# Replacements in an antibody Fv modelled against an ASCH domain-containing protein

The target was an ASCH domain-containing protein from Candidatus Bathyarchaeota archaeon.

Target sequence: MSYMPAISFSGVTSIGPFWKQILEGRKTQTCRRPRKRPIKEGDRLVLYWKQRIPRNRKPIHLIGVAVCTRVERKKYRDFAFDDQFARRDGFRDSEELRKWFGPVEVHGDEIYEVIHFKLLSKDGGREEQK

Starting Fv, with heavy (HC) and light (LC) chains each numbered sequentially: VH: QVQLQQSDAELVKPGASVKISCKASGYDFSYRLMHWVKQKPEQGLEWIGYILPSFDITKYNEKFKGKATLTADKSSSTAYMQLNSLTSEDSAVYFCKMVLQGYWGQGTTLTVSS VL: DIVMTQSQKFMSTSLGNRVSVTCKASQNVRDYLAWFQQKPGQSPKTLIYSASNRHSGVPDRFTGSGSGTDFTLTINNVQSEDLAEYFCQQYLDSRLTFGGGTKLEIK

In silico complex, binder last:
């Protein structure tokens, strides 16, 4: 009945791990290839990350529950040079984003779903006081 | 098929400016990066910069900031590189190139003669 | 900047032999590496893209291999027309960088 997509955030950029950036409110969107079962505005999302250690089993850590606030379809070339977009996605600037996504010359026509989200830090999170 | 046709060789005096053209065909010029590269006979290849015509976005190698200016005319599918305040150090062959599909222009020889 | 290094500036071989030209990147460039050939007085021509994919019209005696930081262009059954300089180029970063080149002499 209730479908709650789970989204992994195991990457690290020059400004820090994605999971930490999400908790700090710096990363508010993610770009994913189109899904068979699309995420829609209003969907609740389980955000997690997988600890990369040299072991057979890698621990899974919950970041929290978020709500999807918006979904856009964009070609890579339409956001590849946008510094503000890059910052919302957890990169220092669009140059770092392009190193992550690969060269625009090769991948520019690839379609992404840009999933905007808001962490439910007040209700779904258990952050300490200020 | 992709073709990159550059303008003819130039012989110029020191202090002058020159504008080298690169006419593109066989692909979507407006939405692809056009790169410029310098080659001197005893030196390797040096990346000058790129332009993305649809957004007029440019990026320059720091060494060529102030020396080179990249522009594009989408209606004619032509990229341009202007080189200013020419010296003998600017004498070289200049190429336009694409990364996607790996095409190079035929080169434009610039000779700066004192 | 991502530095591309071709440690051998010159190589000499005989017709029919096999030669390998190496290229090392200062950072992981995944498979975003190209090889090109430049004959005297000519523009470069692309031989290999994506580390191992031959460009249109390139004979199968040219093969590319490697990923990450270490790459090799192999020329099998060297022909007289293979007398040229060979360069690697990374394109992971759109600030393109090139190897210093390897000149192949045949004799």
């Amino acid at each position: 009945m209730s479908y709650m997509p789970a989204i992994s955030f195991s990457g690290v950029t020059s400004i820090g791990p994605f999971w930490k950036q999400i908790l700090e409110g710096r990363k508010t969107q993610t770009c994913r290839r189109p899904r068979k079962r699309p995420i829609k505005e209003g969907d609740r999302l389980v955000l997690y990350w997988k600890q990369r250690i040299p072991r057979n089993r890698k621990p899974i850590h919950l970041i929290g529950v978020a709500v999807c606030t918006r979904v856009e379809r964009k070609k890579y070339r339409d956001f590849a040079f946008d510094d503000q977009f890059a910052r919302r996605d957890g990169f220092r600037d669009s140059e770092e984003l392009r190193k992550w996504f690969g060269p625009v010359e090769v991948h520019g026509d690839e379609i992404y779903e840009v999933i905007h989200f808001k962490l439910l830090s007040k209700d779904g999170g258990r952050e300490e006081q200020k | 098929q992709v073709q990159l046709q550059q303008s003819d060789a130039e012989l110029v005096k020191p202090g002058a400016s020159v504008k080298i053209s690169c006419k593109a065909s066989g692909y979507d010029f407006s939405y692809r990066l056009m790169h410029w590269v310098k080659q001197k006979p005893e030196q390797g290849l040096e990346w000058i910069g790129y332009i993305l015509p649809s957004f007029d976005i440019t990026k320059y190698n720091e060494k060529f900031k102030g020396k080179a200016t990249l522009t594009a005319d989408k209606s004619s599918s032509t990229a341009y590189m202007q080189l200013n305040s020419l010296t003998s150090e600017d004498s070289a062959v200049y190429f336009c190139k694409m990364v996607l599909q790996g095409y190079w222009g035929q080169g434009t020889t610039l000779t700066v003669s004192s | 900047d991502i530095v591309m290094t071709q440690s051998q500036k010159f190589m000499s071989t005989s017709l029919g032999n096999r030669v390998s030209v190496t290229c090392k990147a200062s950072q992981n460039v995944r498979d975003y590496l190209a090889w090109f050939q430049q004959k005297p007085g000519q523009s470069p021509k692309t031989l290999i893209y994506s580390a191992s994919n031959r460009h249109s019209g390139v004979p199968d005696r040219f093969t590319g291999s490697g990923s990450g930081t270490d790459f090799t262009l192999t020329i099998n059954n060297v022909q007289s027309e293979d007398l040229a300089e060979y360069f690697c180029q990374q394109y992971l970063d759109s600030r393109l960088t090139f190897g210093g080149g390897t000149k192949l002499e045949i004799k």

All structures and effects on binding were computed, not measured.

## Step 1

In HC p.Asp28Asn + p.Phe55Lys, the original aspartate (CDR-H1) had no steady contact, and the phenylalanine (CDR-H2) grazed target Arg77. The result was a large predicted gain, and this became the working design. HC Asn28 remained uninvolved, while HC Lys55 lightly touched target Arg77 and Asp78. Lysine may have suited the acidic neighbor, but such faint contacts hardly explained the gain.

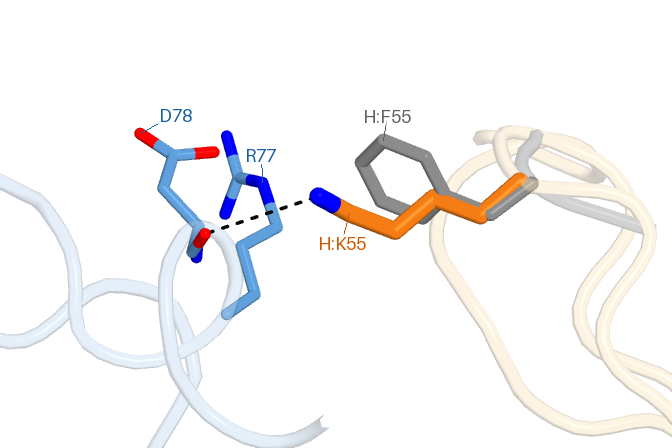
HC p.Phe55Lys beside target Arg77 and Asp78, with the old side chain gray, the new one orange and target residues blue. In every panel, a dashed line is a polar contact in that particular model; the discussion ignores those that don't recur across predictions.

## Step 2

HC p.Leu33Trp was combined with LC p.Leu92Tyr + p.Asp93Glu + p.Ser94Leu. HC Leu33 had packed against target Val104 and Glu105. In CDR-L3, the leucine had brushed target Lys99 and Pro103, the aspartate had salt-bridged Lys99 near the like-charged Glu95, and the serine had hydrogen-bonded to Glu105.

The set was computed to be strongly unfavorable. LC Tyr92 bonded to the target Lys99 backbone and LC Glu93 kept the bridge, but LC Leu94 lost the serine's bond. HC Trp33 and LC Leu94 both reached target Phe81, while HC Tyr50 and Ile57 lost it, suggesting that the added bulk displaced existing packing.

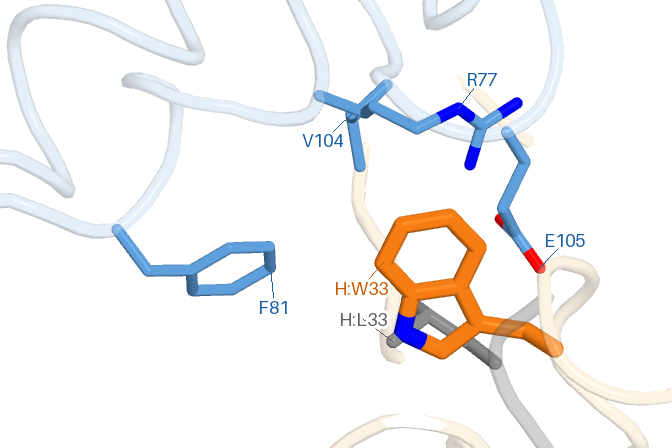
HC p.Leu33Trp with target Arg77, Phe81, Val104 and Glu105.

## Step 3

Next came HC p.Tyr31Phe with LC p.Tyr32Trp + p.Asp93Glu. HC Tyr31 had skimmed target Arg77, and LC Asp93 had paired with target Lys99. LC Tyr32 (CDR-L1) had rested on target Pro103 and His107, hydrogen-bonding to the latter.

A large predicted loss followed. HC Phe31 packed against target Arg77, and the salt bridge survived. LC Trp32 added packing on target Val106 but lacked the His107 bond, which may have required the tyrosine hydroxyl.

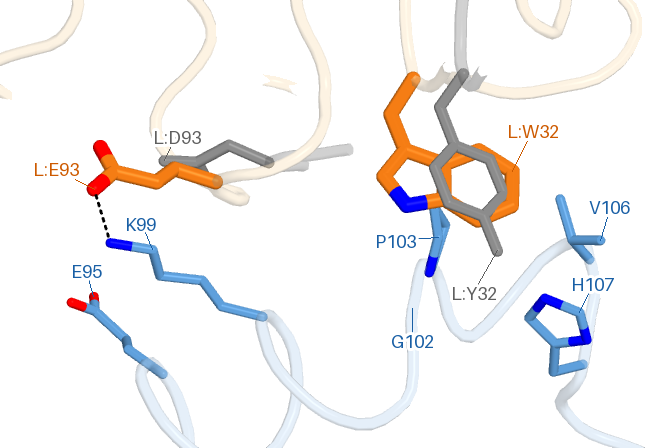
LC p.Tyr32Trp + p.Asp93Glu with target Lys99, Pro103, Val106 and His107.

## Step 4

HC p.Arg32Tyr + p.Ser54Asp accompanied LC p.Ser52Thr + p.Ser94Pro. HC Arg32 had sat near the similarly charged target Arg77, and LC Ser94 had bonded to target Glu105; the other serines had no steady partners.

This was computed to be highly unfavorable. HC Tyr32 packed on target Glu105, and HC Asp54 and LC Thr52 stayed uninvolved. LC Pro94 merely grazed target Arg98, while LC Arg95 approached target Lys99. Proline may have reshaped CDR-L3, bringing these positive charges together.

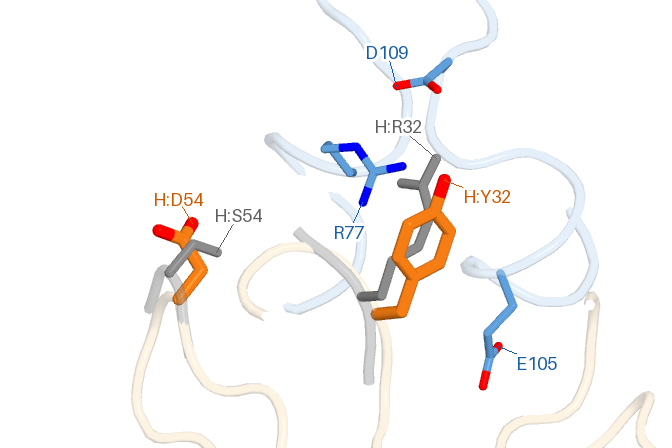
HC p.Arg32Tyr + p.Ser54Asp with target Arg77, Glu105 and Asp109.

## Step 5

HC p.Leu33Pro + p.Asp56Gly replaced a leucine lying against target Val104 and Glu105 and an aspartate without steady contact. The predicted loss was large. HC Pro33 kept the same partners and HC Gly56 gained none, so the contacts offered no explanation.

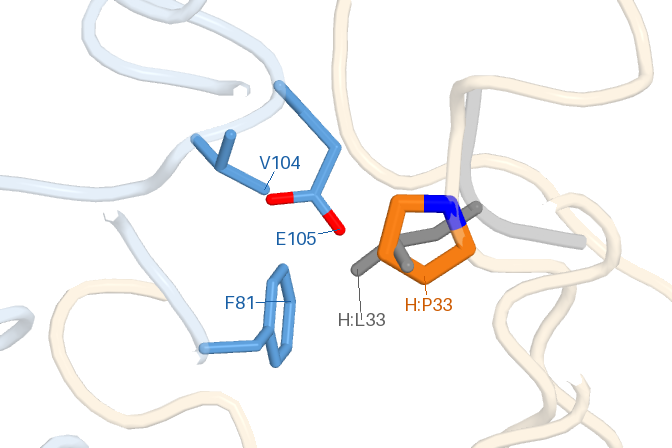
HC p.Leu33Pro with target Phe81, Val104 and Glu105.

## Step 6

HC p.Arg32Pro + p.Leu52Trp was joined by LC p.Leu92Glu. Previously, HC Arg32 had neighbored target Arg77, HC Leu52 had packed on target Phe81, and LC Leu92 had brushed target Lys99 and Pro103.

The outcome was a large predicted loss, and the Fv docked differently. HC Pro32 met target Tyr48, Ile60 and His61, HC Trp52 lay along target Arg57 to Ile60, and LC Glu92 made a backbone hydrogen bond with target Gln51. The original site may have been unable to accommodate the altered loops.

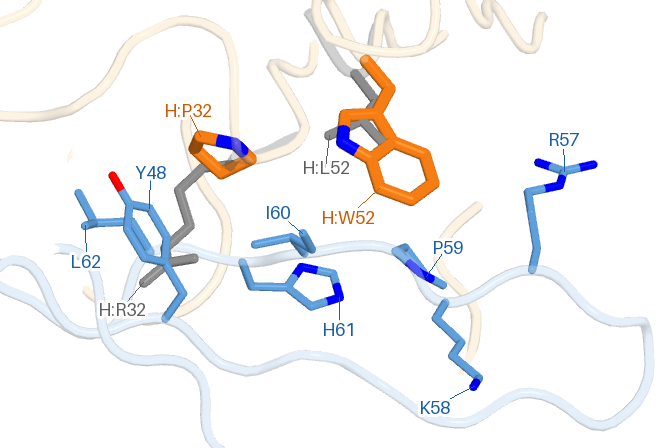
HC p.Arg32Pro + p.Leu52Trp with target Tyr48 and Arg57 to Leu62, the old binder laid onto the new pose.

## Step 7

HC p.Arg32Tyr was paired with LC p.Asp93Glu. The arginine had been close to target Arg77, and the aspartate had bridged to target Lys99 near Glu95.

The pair was computed to be roughly neutral, leaving the working design unchanged. Both like-charge encounters disappeared, and LC Glu93 retained the bridge. Target Lys99 also gained a hydrogen bond from LC Gln27 and packing from LC Leu92. HC Tyr32 only grazed target Arg77, Glu105 and Asp109. Why these changes brought no benefit was unclear.

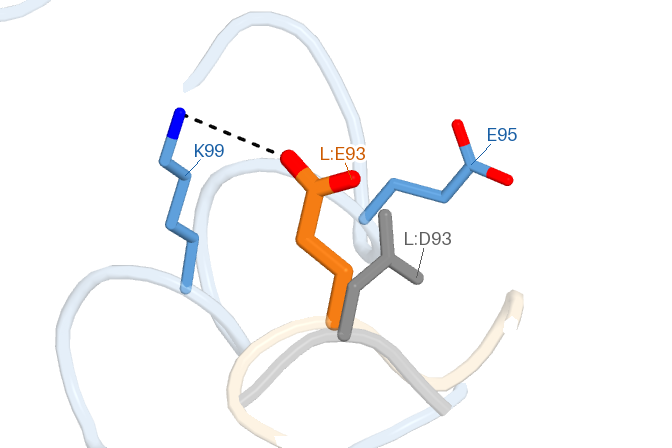
LC p.Asp93Glu with target Glu95 and Lys99.

## Step 8

HC p.Tyr50Val and LC p.Asp93Glu + p.Ser94His altered residues that had engaged target Phe81, Lys99 and Glu105, respectively. The combination was computed to be unfavorable. LC Glu93 kept its bridge but stayed near target Glu95, and LC His94 only brushed target Arg98. HC Val50 made no steady contact, probably being too short to reach target Phe81.

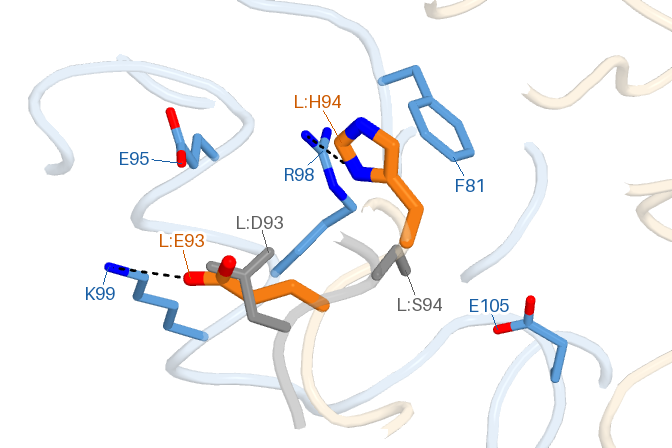
LC p.Asp93Glu + p.Ser94His with target Glu95, Arg98, Lys99 and Glu105.

## Step 9

In HC p.Tyr31Arg + p.His35Tyr + p.Tyr50Phe, the outgoing residues had, in order, grazed target Arg77, hydrogen-bonded to Glu105 and packed on Phe81. A large loss was predicted. HC Tyr35 and Phe50 preserved their predecessors' contacts. HC Arg31 gained a salt bridge to target Asp109 and a backbone bond with Arg77, but repulsion from target Lys75 and Arg77 may have outweighed both.

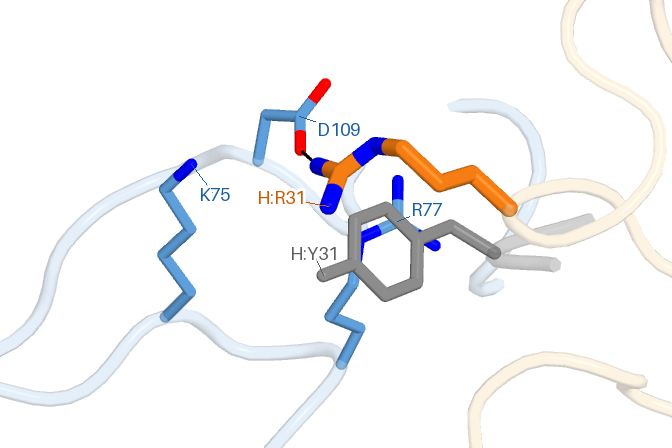
HC p.Tyr31Arg with target Lys75, Arg77 and Asp109.

## Step 10

HC p.Arg32Tyr + p.Leu33Pro + p.Leu100Gly was combined with LC p.Asp93Glu. HC Arg32 had been near target Arg77, HC Leu33 against target Val104 and Glu105, and HC Leu100 (CDR-H3) against that same glutamate. LC Asp93 had bridged to target Lys99.

The set was computed to be favorable and became the working design. HC Tyr32 now packed on target Val104 and Glu105, and HC Pro33 on Phe81 and Val104. HC Gly100 made only glancing contact, and HC His35 lost its bond to target Glu105. The contacts around target Lys99 from step 7 reappeared, and LC Tyr32 reached target Gly102. Since only the proline and glycine distinguished this variant from step 7, one or both may have made room for HC Tyr32 to settle.

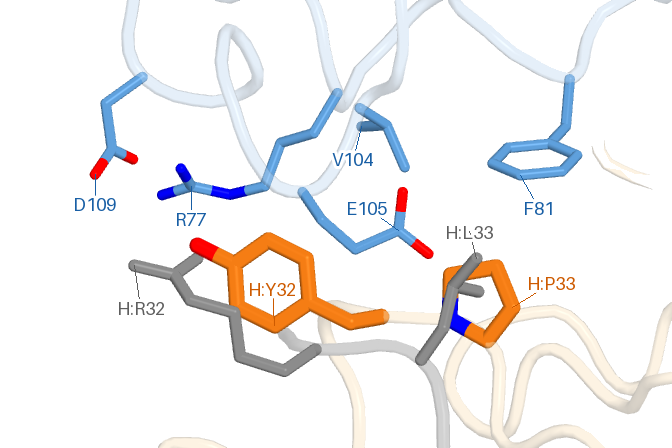
HC p.Leu33Pro + p.Arg32Tyr with target Phe81, Val104 and Glu105.

## Step 11

HC p.Gln101Lys came with LC p.Asp31Glu + p.Ser94Thr. Of the old residues, only LC Ser94 touched the target, by now just grazing Arg98. A predicted gain made this the working design. LC Thr94 hydrogen-bonded to target Arg98, while the other new residues formed no steady contacts. Threonine's methyl group may have helped orient its hydroxyl, although this replacement was not tested alone.

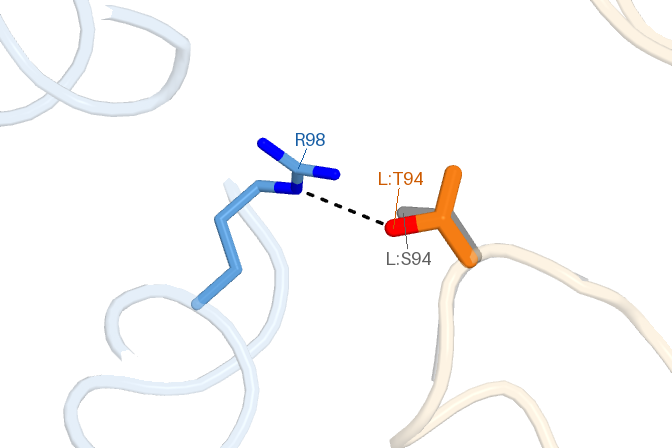
LC p.Ser94Thr with target Arg98.

## Step 12

HC p.Tyr32Leu + p.Tyr50Gly exchanged the rings that had covered target Val104 and Glu105, and target Phe81, respectively. This gave a predicted loss. HC Leu32 kept only target Glu105, and HC Gly50 had no steady partner. Hydrogen bonds from HC Lys55 to the target Asp78 backbone and from LC Thr94 to target Arg98 also vanished, suggesting that reduced packing loosened the wider interface.

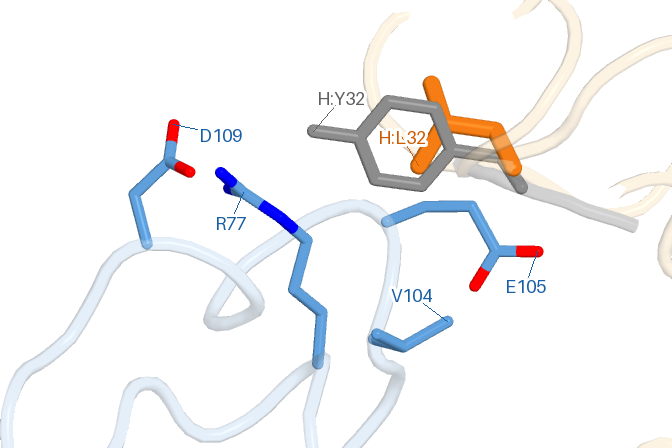
HC p.Tyr32Leu with target Arg77, Val104, Glu105 and Asp109.

## Step 13

HC p.Leu52Val was tested with LC p.Tyr32Phe + p.Leu92Phe. The leucines had packed on target Phe81 and Lys99, respectively; the tyrosine had covered target Gly102 and Pro103 and bonded to His107.

These replacements were computed to be strongly unfavorable. Both leucine substitutes kept their partners, but LC Phe32 retained only target Pro103. HC Lys55, LC Gln27 and LC Arg30 each lost a hydrogen bond. As in step 3, the missing hydroxyl at LC position 32 was a plausible contributor.

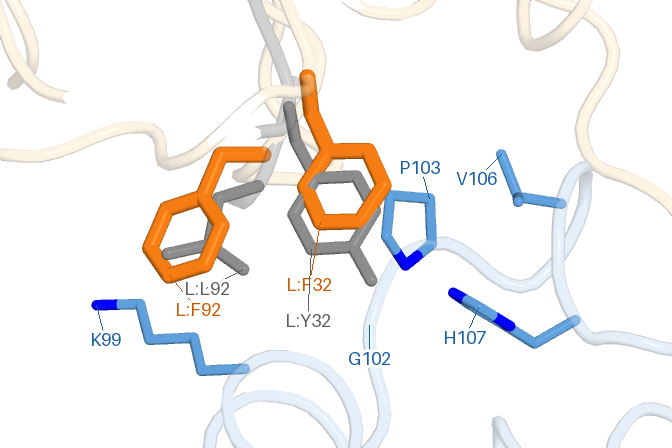
LC p.Tyr32Phe + p.Leu92Phe with target Lys99, Gly102, Pro103 and His107.

## Step 14

In HC p.Val99Tyr with LC p.Leu92Glu + p.Thr94Glu, the valine had packed on target Glu105, the leucine had lain against Lys99, and the threonine had bonded to Arg98.

The prediction was a large loss. HC Tyr99 still packed on target Glu105, but LC Glu92 lost steady contact. LC Glu94 salt-bridged target Arg98 at the price of approaching Glu95, and the hydrogen bonds lost by HC Lys55, LC Gln27 and LC Arg30 in step 13 broke again. Three consecutive glutamates may have made CDR-L3 too acidic for this mixed-charge surface.

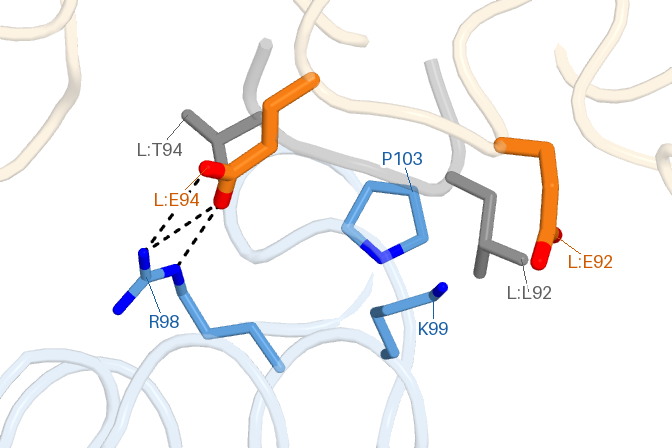
LC p.Thr94Glu + p.Leu92Glu with target Arg98, Lys99 and Pro103.

## Step 15

HC p.Leu52Trp accompanied LC p.Arg30Ser + p.Tyr32Trp. HC Leu52 had contacted target Phe81, LC Arg30 had hydrogen-bonded to the backbone of target Lys99 and Trp100, and LC Tyr32 had engaged target Gly102, Pro103 and His107.

The variant was computed to be highly unfavorable. No reliable binding geometry emerged, so new contacts could not be assigned. Serine may have been too short for the backbone bonds, and the tryptophans too bulky.

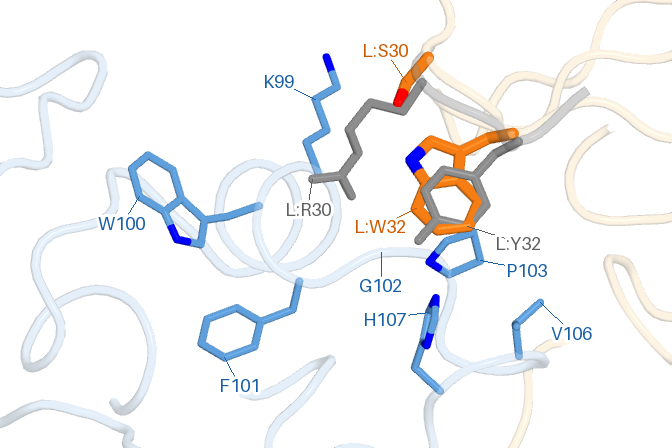
LC p.Tyr32Trp + p.Arg30Ser with target Lys99 to Pro103, Val106 and His107.

## Step 16

HC p.Tyr32Asp was combined with LC p.Arg30Gln + p.Leu92Tyr + p.Thr94Ser. The tyrosine had packed on target Val104 and Glu105, while the LC residues had held target Arg98 to Trp100.

A large predicted loss resulted, and the placement of the Fv was too uncertain to interpret. An aspartate near target Glu105 might have been repelled, but this remained conjecture.

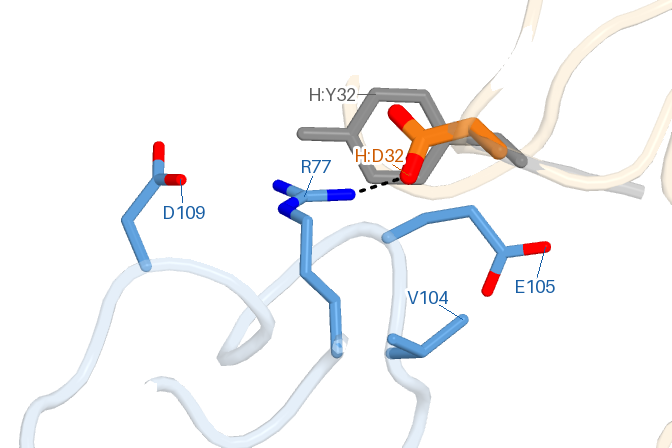
HC p.Tyr32Asp with target Arg77, Val104, Glu105 and Asp109.

## Step 17

HC p.Tyr50Gln + p.Leu52Tyr changed two residues that had packed on target Phe81. The pair was computed to be unfavorable. HC Tyr52 kept that packing and bonded to the target Arg77 backbone, but HC Gln50 only skimmed target Phe81 and Glu105, and HC Tyr32 lost target Val104. The new bond, and added packing from HC Pro33 and Ile57, apparently did not compensate.

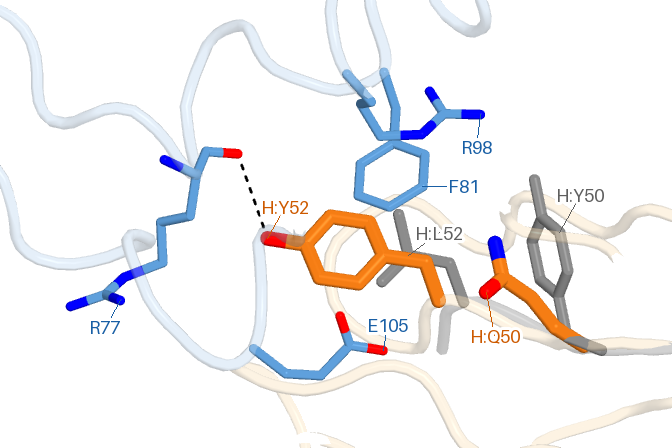
HC p.Tyr50Gln + p.Leu52Tyr with target Arg77, Phe81, Arg98 and Glu105.

## Final design and target preferences

The best design overall carried the replacements from steps 1, 10 and 11. It showed a large predicted gain over the starting Fv, with a confidently modelled interface.

Final sequences: VH: QVQLQQSDAELVKPGASVKISCKASGYNFSYYPMHWVKQKPEQGLEWIGYILPSKDITKYNEKFKGKATLTADKSSSTAYMQLNSLTSEDSAVYFCKMVGKGYWGQGTTLTVSS VL: DIVMTQSQKFMSTSLGNRVSVTCKASQNVREYLAWFQQKPGQSPKTLIYSASNRHSGVPDRFTGSGSGTDFTLTINNVQSEDLAEYFCQQYLETRLTFGGGTKLEIK

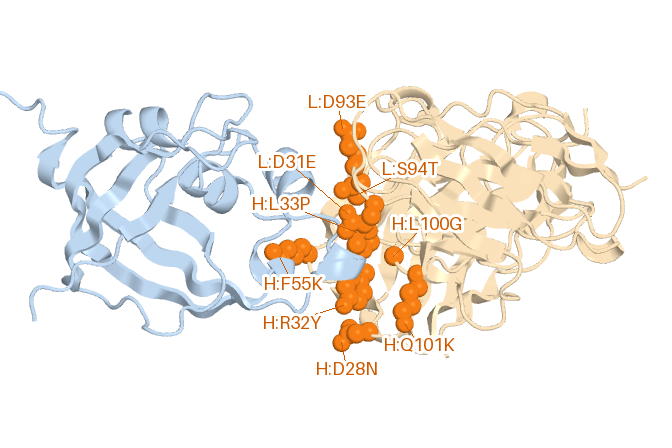
The final complex, with the target pale blue, the binder pale orange and side chains differing from the start as orange spheres.

The predictions favored hydrophobic packing around target Phe81, supplied by HC Pro33, Tyr50 and Leu52. Aromatic HC Tyr32 covered target Val104 and Glu105, supported by the compact HC Val99, while uncharged HC Tyr31 lay against target Arg77.

Along the helix bearing target Glu95 to Trp100, they favored closely matched polar partners: HC Lys59 for Glu95, the LC Thr94 hydroxyl for Arg98, and acidic LC Glu93, with LC Gln27 and Leu92, for Lys99. The long, basic LC Arg30 and HC Lys55 reached the target backbone at Lys99 and Trp100, and at Asp78, respectively. LC Tyr91 and Tyr32 packed on target Pro103, the latter also bonding to His107.

The predictions disfavored variants that shortened HC Tyr50, put tryptophan at HC position 33 or 52, replaced LC Arg30 or Tyr32, added positive charge beside target Arg77, or crowded CDR-L3 with acids. Because every step combined replacements, these preferences remained inferences about individual positions.